Target, bacterial large ribosomal subunit protein uL18: MSQIDKASRRQKIKDRSRVKVHGTMAKPRLCVYRSLSQIYAQLIDDDNGKTIMAVSSMSKENKALEGTKSEVCTVVGKQLAEMALAKGITTVVFDRNGFRYHGRLKALAEGAREAGLVF

Starting nanobody, numbered sequentially along the chain: EVQLVESGGGLVKPGGSLRLSCAASGFTFSIRAMAWFRQAPGKEREFVSAILSSGYAFYADSVKGRFTISRDNAKNSLYLQMNSLRAEDTAVYYCAAYVKDSYGRGLQYWGQGTLVTVSS

Structure prediction before any mutation:
């Protein structure tokens, strides 16, 4: 019961928080989604409703990655940042998508920052 | 100091091929993404291709299947193999590097460019 109530409250908080985070082409929204086994990250232009780029642990180039889930997330974060920088995108607005800043989400964000993305 | 020197441009007929090179110095090449951009007369500089530190490569739609980016970390060199060239590929081609400064910010560096002309 209390665990279900907490989940419902967190979803409402996620919805309000997500509405406040807005990306543009010049400063896209970095949105992260994680499942039990995979991680997915996107850069989004909310003005045009457009996904600028996306990287995941499931893409062909990442299927052979070895390491902990956090180590894989760091690689995915670095890849997203390098792709963004290669296209001239240097700054983003980070959208935790309701997740706390630790574990796999933190590992992804730190990998992106190490590669030079600013947020 | 970061230096990027492009070479390999020239005049080629449609359907022909060229290989561009970029010699890099002044940073740790192997840990950085590298990119090619181009600028046609009267147009803005546009993205062509990039290769990540991991070796993962990606391309603008207009060049997919015709251009191949590669890197040689031992020689600090970036390459662009351009096949099936078309008149619309005529541009000055620039090598670009995204190097993290001491404050953790990515800085964009460019070479002087190499001219590719595709003409009958």
């Amino acid at each position: 019961m209390s665990q279900i109530d907490k989940a419902s409250r967190r979803q409402k908080i996620k919805d309000r928080s997500r509405v406040k985070v807005h990306g543009t082409m010049a400063k896209p929204r970095l949105c992260v989604y994680r499942s039990l086994s995979q991680i997915y990250a996107q850069l989004i232009d909310d003005d045009n409703g457009k996904t600028i780029m996306a990287v995941s642990s499931m893409s062909k180039e990442n299927k052979a990655l070895e390491g902990t889930k956090s180590e894989v997330c760091t690689v995915v974060g670095k890849q997203l940042a390098e792709m963004a920088l290669a296209k001239g995108i240097t700054t983003v607005v980070f959208d935790r998508n309701g997740f706390r800043y630790h574990g796999r989400l933190k590992a992804l964000a730190e990998g992106a920052r190490e590669a030079g993305l600013v947020f | 100091e970061v230096q990027l020197v492009e070479s390999g441009g020239g005049l080629v007929k449609p359907g022909g091929s060229l290989r561009l090179s970029c010699a890099a110095s002044g940073f740790t090449f192997s840990i950085r993404a590298m990119a090619w951009f181009r600028q046609a007369p009267g147009k803005e500089r546009e993205f062509v291709s990039a290769i990540l530190s991991s070796g993962y490569a990606f391309y603008a739609d207009s060049v997919k299947g015709r251009f191949t980016i590669s890197r040689d970390n031992a020689k600090n060199s970036l390459y662009l193999q351009m096949n099936s060239l078309r008149a619309e590929d005529t541009a000055v081609y620039y090598c670009a590097a995204y190097v993290k400064d001491s404050y953790g910010r990515g800085l964009q560096y460019w070479g002087q460019g190499t001219l590719v002309t595709v003409s009958s």

All structures and effects on binding were computed predictions rather than measurements.

## Step 1: Q108L

The binder bearing Q108L was predicted to stick to the target far worse than the starting sequence. Gln108, in the binder's CDR3, had made no steady target contact, and the leucine variant could not be placed reliably. The contacts did not explain the loss, and the start remained the parent sequence.

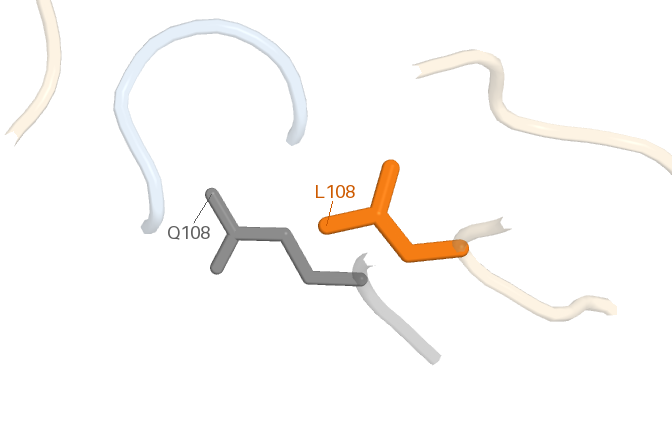
Q108L, with the old side chain gray and the new one orange; target residues, blue in close-ups, are too distant to appear here. The close-ups each come from a single predicted structure, whose polar contacts are dashed; only those that persist from model to model count as bonds in the text.

## Step 2: Y98P and Q108L

The Y98P, Q108L mutant looked like an improvement in the prediction. In CDR3, Pro98 lay against target Leu85, as Tyr98 had, while Leu108 grazed target Leu85 and Gly88. Elsewhere in the loop, Lys100 gained a salt bridge to target Glu114 and contact with target Gly116, and binder Arg105 met target Val118. Proline restricts the backbone and may have set the loop in a suitable shape, although it was never tested without Leu108. Both changes were carried forward.

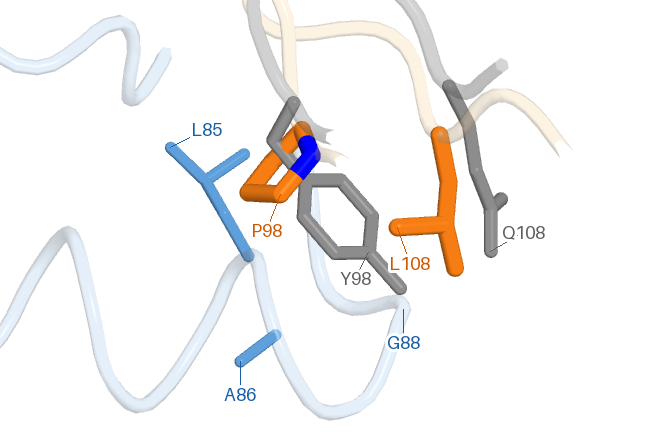
Y98P and Q108L with target Leu85, Ala86 and Gly88.

## Step 3: K100R

The K100R variant was computed to bind far worse than the parent sequence. Binder Lys100 had formed a salt bridge with target Glu114, hydrogen-bonded to its backbone and rested against target Ala115 and Gly116. Arginine kept only the hydrogen bond. Positive charge alone was apparently insufficient, perhaps because the broad guanidinium group fitted less well than lysine's compact amine.

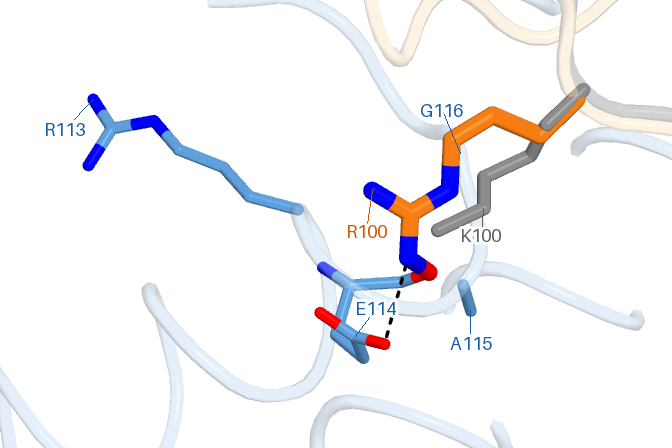
K100R with target Arg113, Glu114, Ala115 and Gly116.

## Step 4: G106R

In brief, predicted binding with G106R was far worse. Gly106 in CDR3 had shared a backbone-to-backbone hydrogen bond with target Gly116, whereas the variant had no dependable binding position. Where two backbones approached so closely, there was probably little room for arginine.

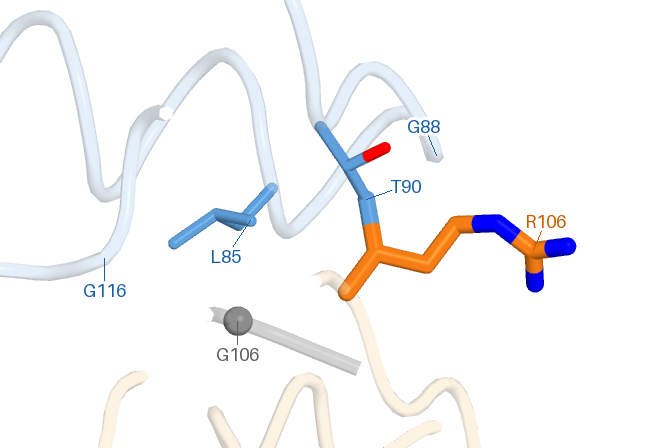
G106R with target Leu85, Gly88, Thr90 and Gly116.

## Step 5: P98H

The binder bearing P98H was expected to hold the target far more weakly than the parent sequence. Binder Pro98 had sat against target Leu85, but histidine left the complex poorly defined. A larger, more polar ring may have suited that leucine less well while also releasing proline's restraint on the loop.

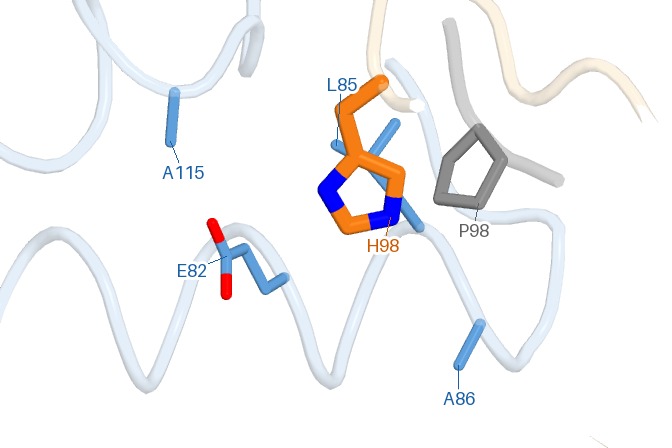
P98H with target Glu82, Leu85, Ala86 and Ala115.

## Step 6: G106A

The G106A mutant emerged from the calculation as an improvement. Binder Ala106 preserved glycine's backbone hydrogen bond to target Gly116 and added packing against target Leu85 and Gly116. Its methyl group seemed to fill a small space without pushing the backbones apart. G106A joined the parent sequence.

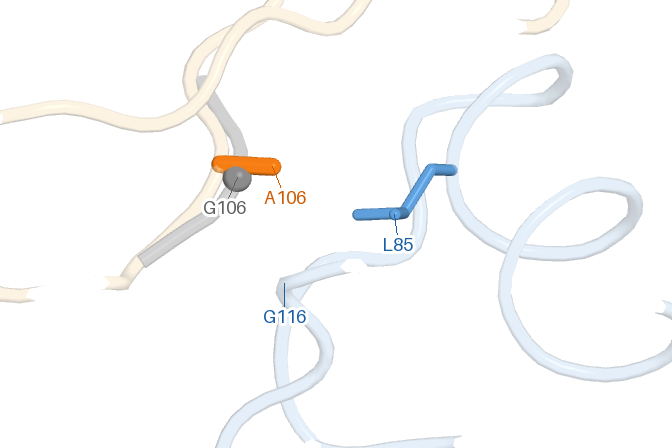
G106A with target Leu85 and Gly116.

## Step 7: A106L

The A106L variant was predicted to bind far worse. Binder Leu106 still touched target Gly116 but lost alanine's backbone hydrogen bond and its contact with target Leu85. Binder Lys100 also lost both bonds to target Glu114 and its contact with target Gly116. The extra bulk probably displaced the loop, spreading the damage beyond the changed residue.

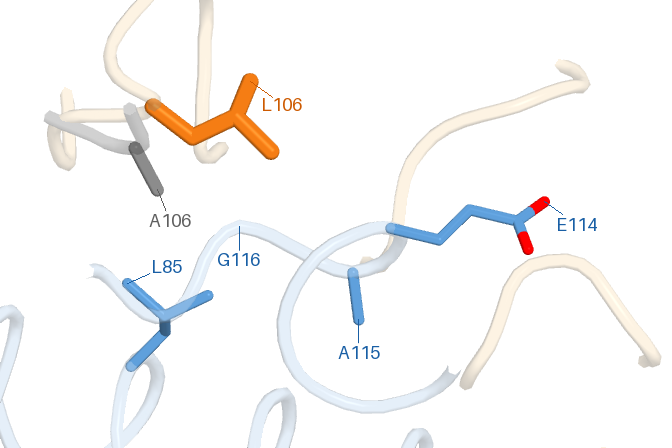
A106L with target Leu85, Glu114, Ala115 and Gly116.

## Step 8: L52H and F58H

Put briefly, the computed result for L52H with F58H was far worse. In CDR2, Leu52 had covered target Gln79, Glu82 and Met83, and Phe58 had lain against target Met83 and Lys87. No reliable complex emerged with two histidines. Polar rings may have been poor partners for the methionine, though neither change could be blamed individually.

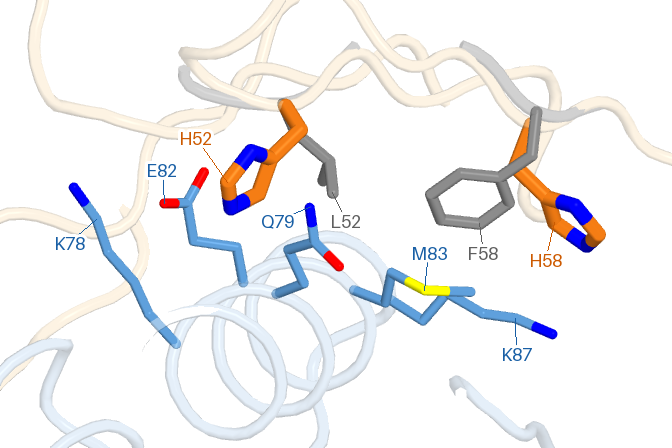
L52H and F58H, overlaid on the parent's pose, with target Gln79, Glu82, Met83 and Lys87.

## Step 9: R105E

The binder bearing R105E was modelled as sticking far worse than the parent sequence. Arg105 in CDR3 had leaned on target Val118, and the variant's placement was uncertain. Because the arginine had shown no salt bridge, glutamate's shorter nonpolar stem may have mattered as much as its opposite charge.

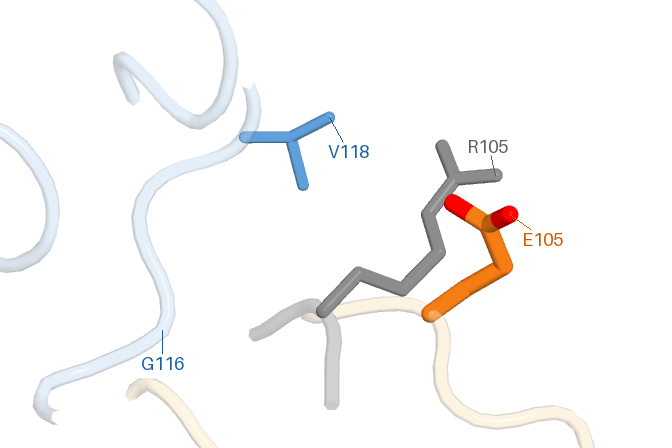
R105E, overlaid on the parent's pose, with target Gly116 and Val118.

## Step 10: R32Y

The R32Y mutant looked like a gain in predicted binding. Arg32 in CDR1 had only brushed target Glu82 and Ala115, and tyrosine brushed Glu82 alone. These marginal contacts did not account for the gain. R32Y was carried forward.

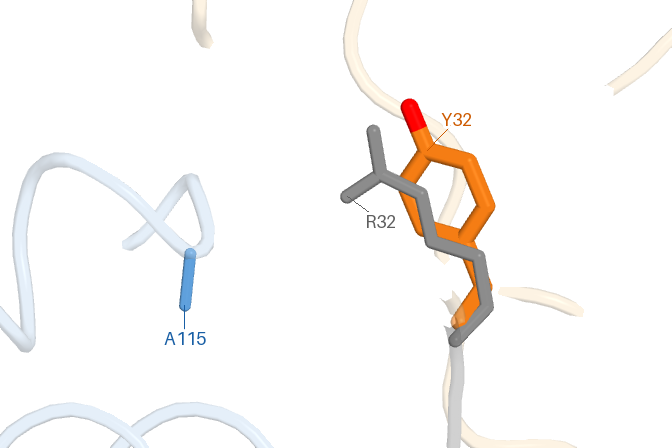
R32Y with target Ala115.

## Step 11: Y56N and R105K

The Y56N, R105K variant was computed to bind worse than the parent sequence. Asn56 in CDR2 still met target Glu61, and Lys105 in CDR3 still met target Val118. The smaller side chains may have buried less surface, but the unchanged partners gave no clear explanation, and the two effects could not be separated.

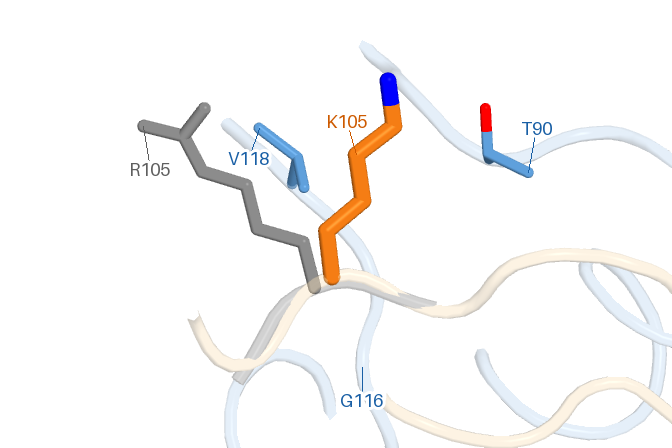
R105K with target Thr90, Gly116 and Val118.

## Step 12: S53N

The prediction for S53N came down to two words: far worse. Ser53 in CDR2 had hydrogen-bonded to target Glu82 through both its backbone and its side chain, while the variant found no convincing position. Asparagine can also donate hydrogen bonds, but its greater length probably spoiled this paired geometry.

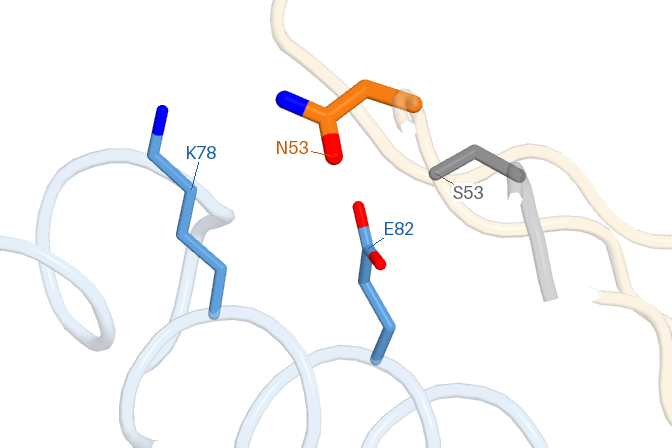
S53N with target Lys78 and Glu82.

## Step 13: Y32R and L52V

The binder bearing Y32R and L52V was expected to stick far worse than the parent sequence. Binder Tyr32 had skimmed target Glu82, and binder Leu52 had pressed against target Glu82 and Met83; the variant's contacts could not be assigned reliably. Y32R undid the favorable change of step 10, and valine may have lacked leucine's reach, although its own effect was not isolated.

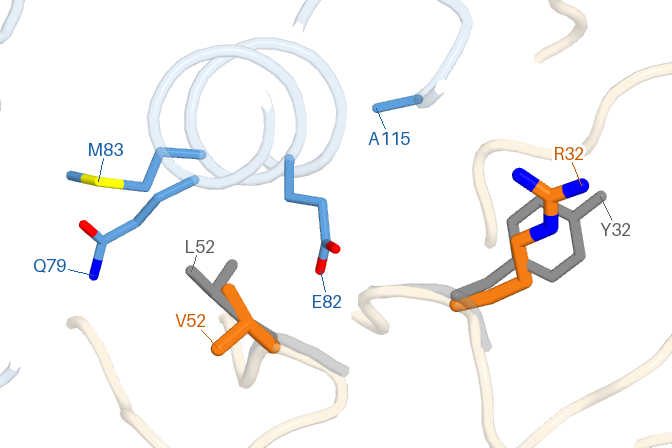
Y32R and L52V, overlaid on the parent's pose, with target Gln79, Glu82, Met83 and Ala115.

## Step 14: G104N and A106K

The G104N, A106K mutant looked like a large setback in the calculation. In CDR3, Gly104 had lightly touched target Arg113 and Gly116, while Ala106 had fitted against target Leu85 and Gly116. The variant gave no well-defined complex. Crowding by lysine would agree with the arginine and leucine results at position 106, but G104N may also have contributed.

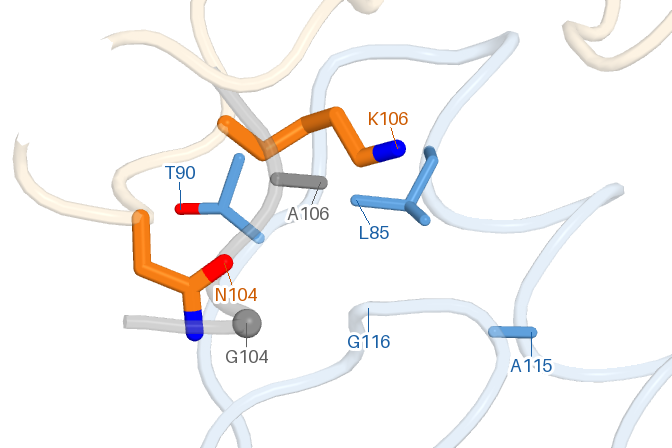
G104N and A106K with target Leu85, Thr90, Ala115 and Gly116.

## Step 15: A33Y and L52S

The A33Y, L52S variant was predicted to bind far worse. Ala33 in CDR1 and Leu52 in CDR2 had both adjoined target Glu82, with the leucine also covering target Met83. The new arrangement was uncertain. Tyrosine could have crowded the target helix, serine could have removed nonpolar packing, or both.

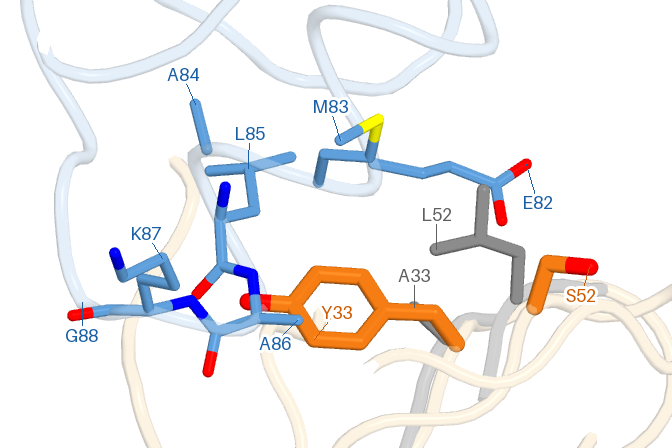
A33Y and L52S, overlaid on the parent's pose, with target Glu82 through Gly88.

## Step 16: K100T

In short, modelled binding with K100T was far worse. Binder Lys100 had tied CDR3 to target Glu114, Ala115 and Gly116, and the variant could not be positioned with confidence. Threonine is short and uncharged, so it could not replace the salt bridge, a likely cause of the loss.

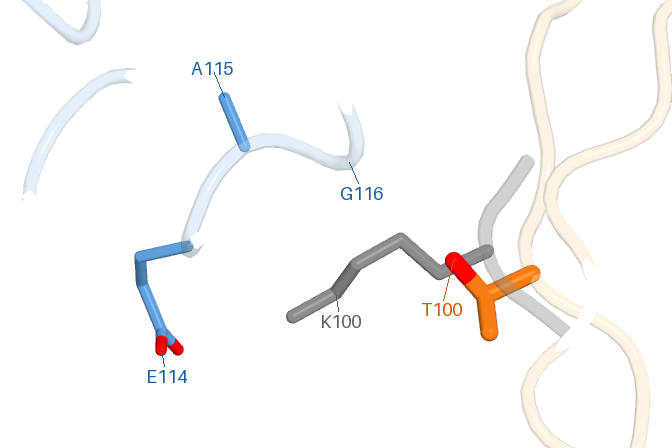
K100T, overlaid on the parent's pose, with target Glu114, Ala115 and Gly116.

## Step 17: F58L

The binder bearing F58L was predicted to stick about as well as the parent sequence. Leu58 in CDR2 kept phenylalanine's contact with target Met83 but lost that with target Lys87. Nonpolar contact with the methionine therefore seemed more important than an aromatic ring. The parent sequence retained Phe58.

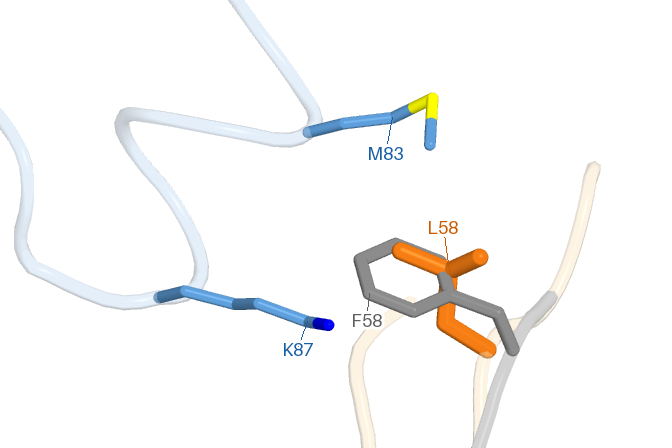
F58L with target Met83 and Lys87.

## The resulting design

The best design came from step 10. It carried R32Y, Y98P, G106A and Q108L, had a confidently modelled interface and ranked far above the start in predicted binding.

Its sequence was: EVQLVESGGGLVKPGGSLRLSCAASGFTFSIYAMAWFRQAPGKEREFVSAILSSGYAFYADSVKGRFTISRDNAKNSLYLQMNSLRAEDTAVYYCAAPVKDSYGRALLYWGQGTLVTVSS

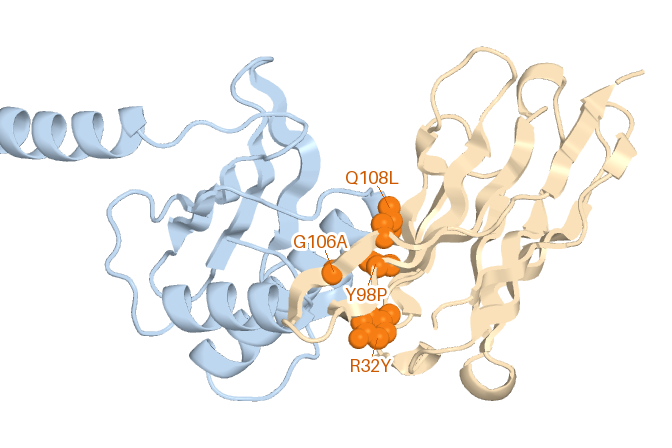
The final complex, with the target pale blue, the binder pale orange and side chains differing from the start as orange spheres.

The predictions favored a binder that covered two patches of uL18. Along the target helix from Glu82 to Lys87, they favored Ser53 as a short hydrogen-bond donor to target Glu82, with nonpolar Leu52 and either phenylalanine or leucine at position 58 against target Met83. The binder's small Ala33 and Ala35 and its framework Phe37 and Phe47 completed this surface, while its Tyr56 reached target Glu61.

At target Leu85 and the stretch from Glu114 to Val118, they favored a closely fitted CDR3: proline at 98, lysine at 100 for the salt bridge, arginine at 105 for packing, and alanine at 106 beside the backbone hydrogen bond. Tyrosine was preferred to arginine at binder position 32, for reasons the contacts left open. The predictions argued against bulk at 106, histidine at 98, glutamate at 105 and, from paired changes only, polar or shorter residues at 52. Even seemingly mild replacements of the binder's Ser53 and Lys100 were strongly disfavored.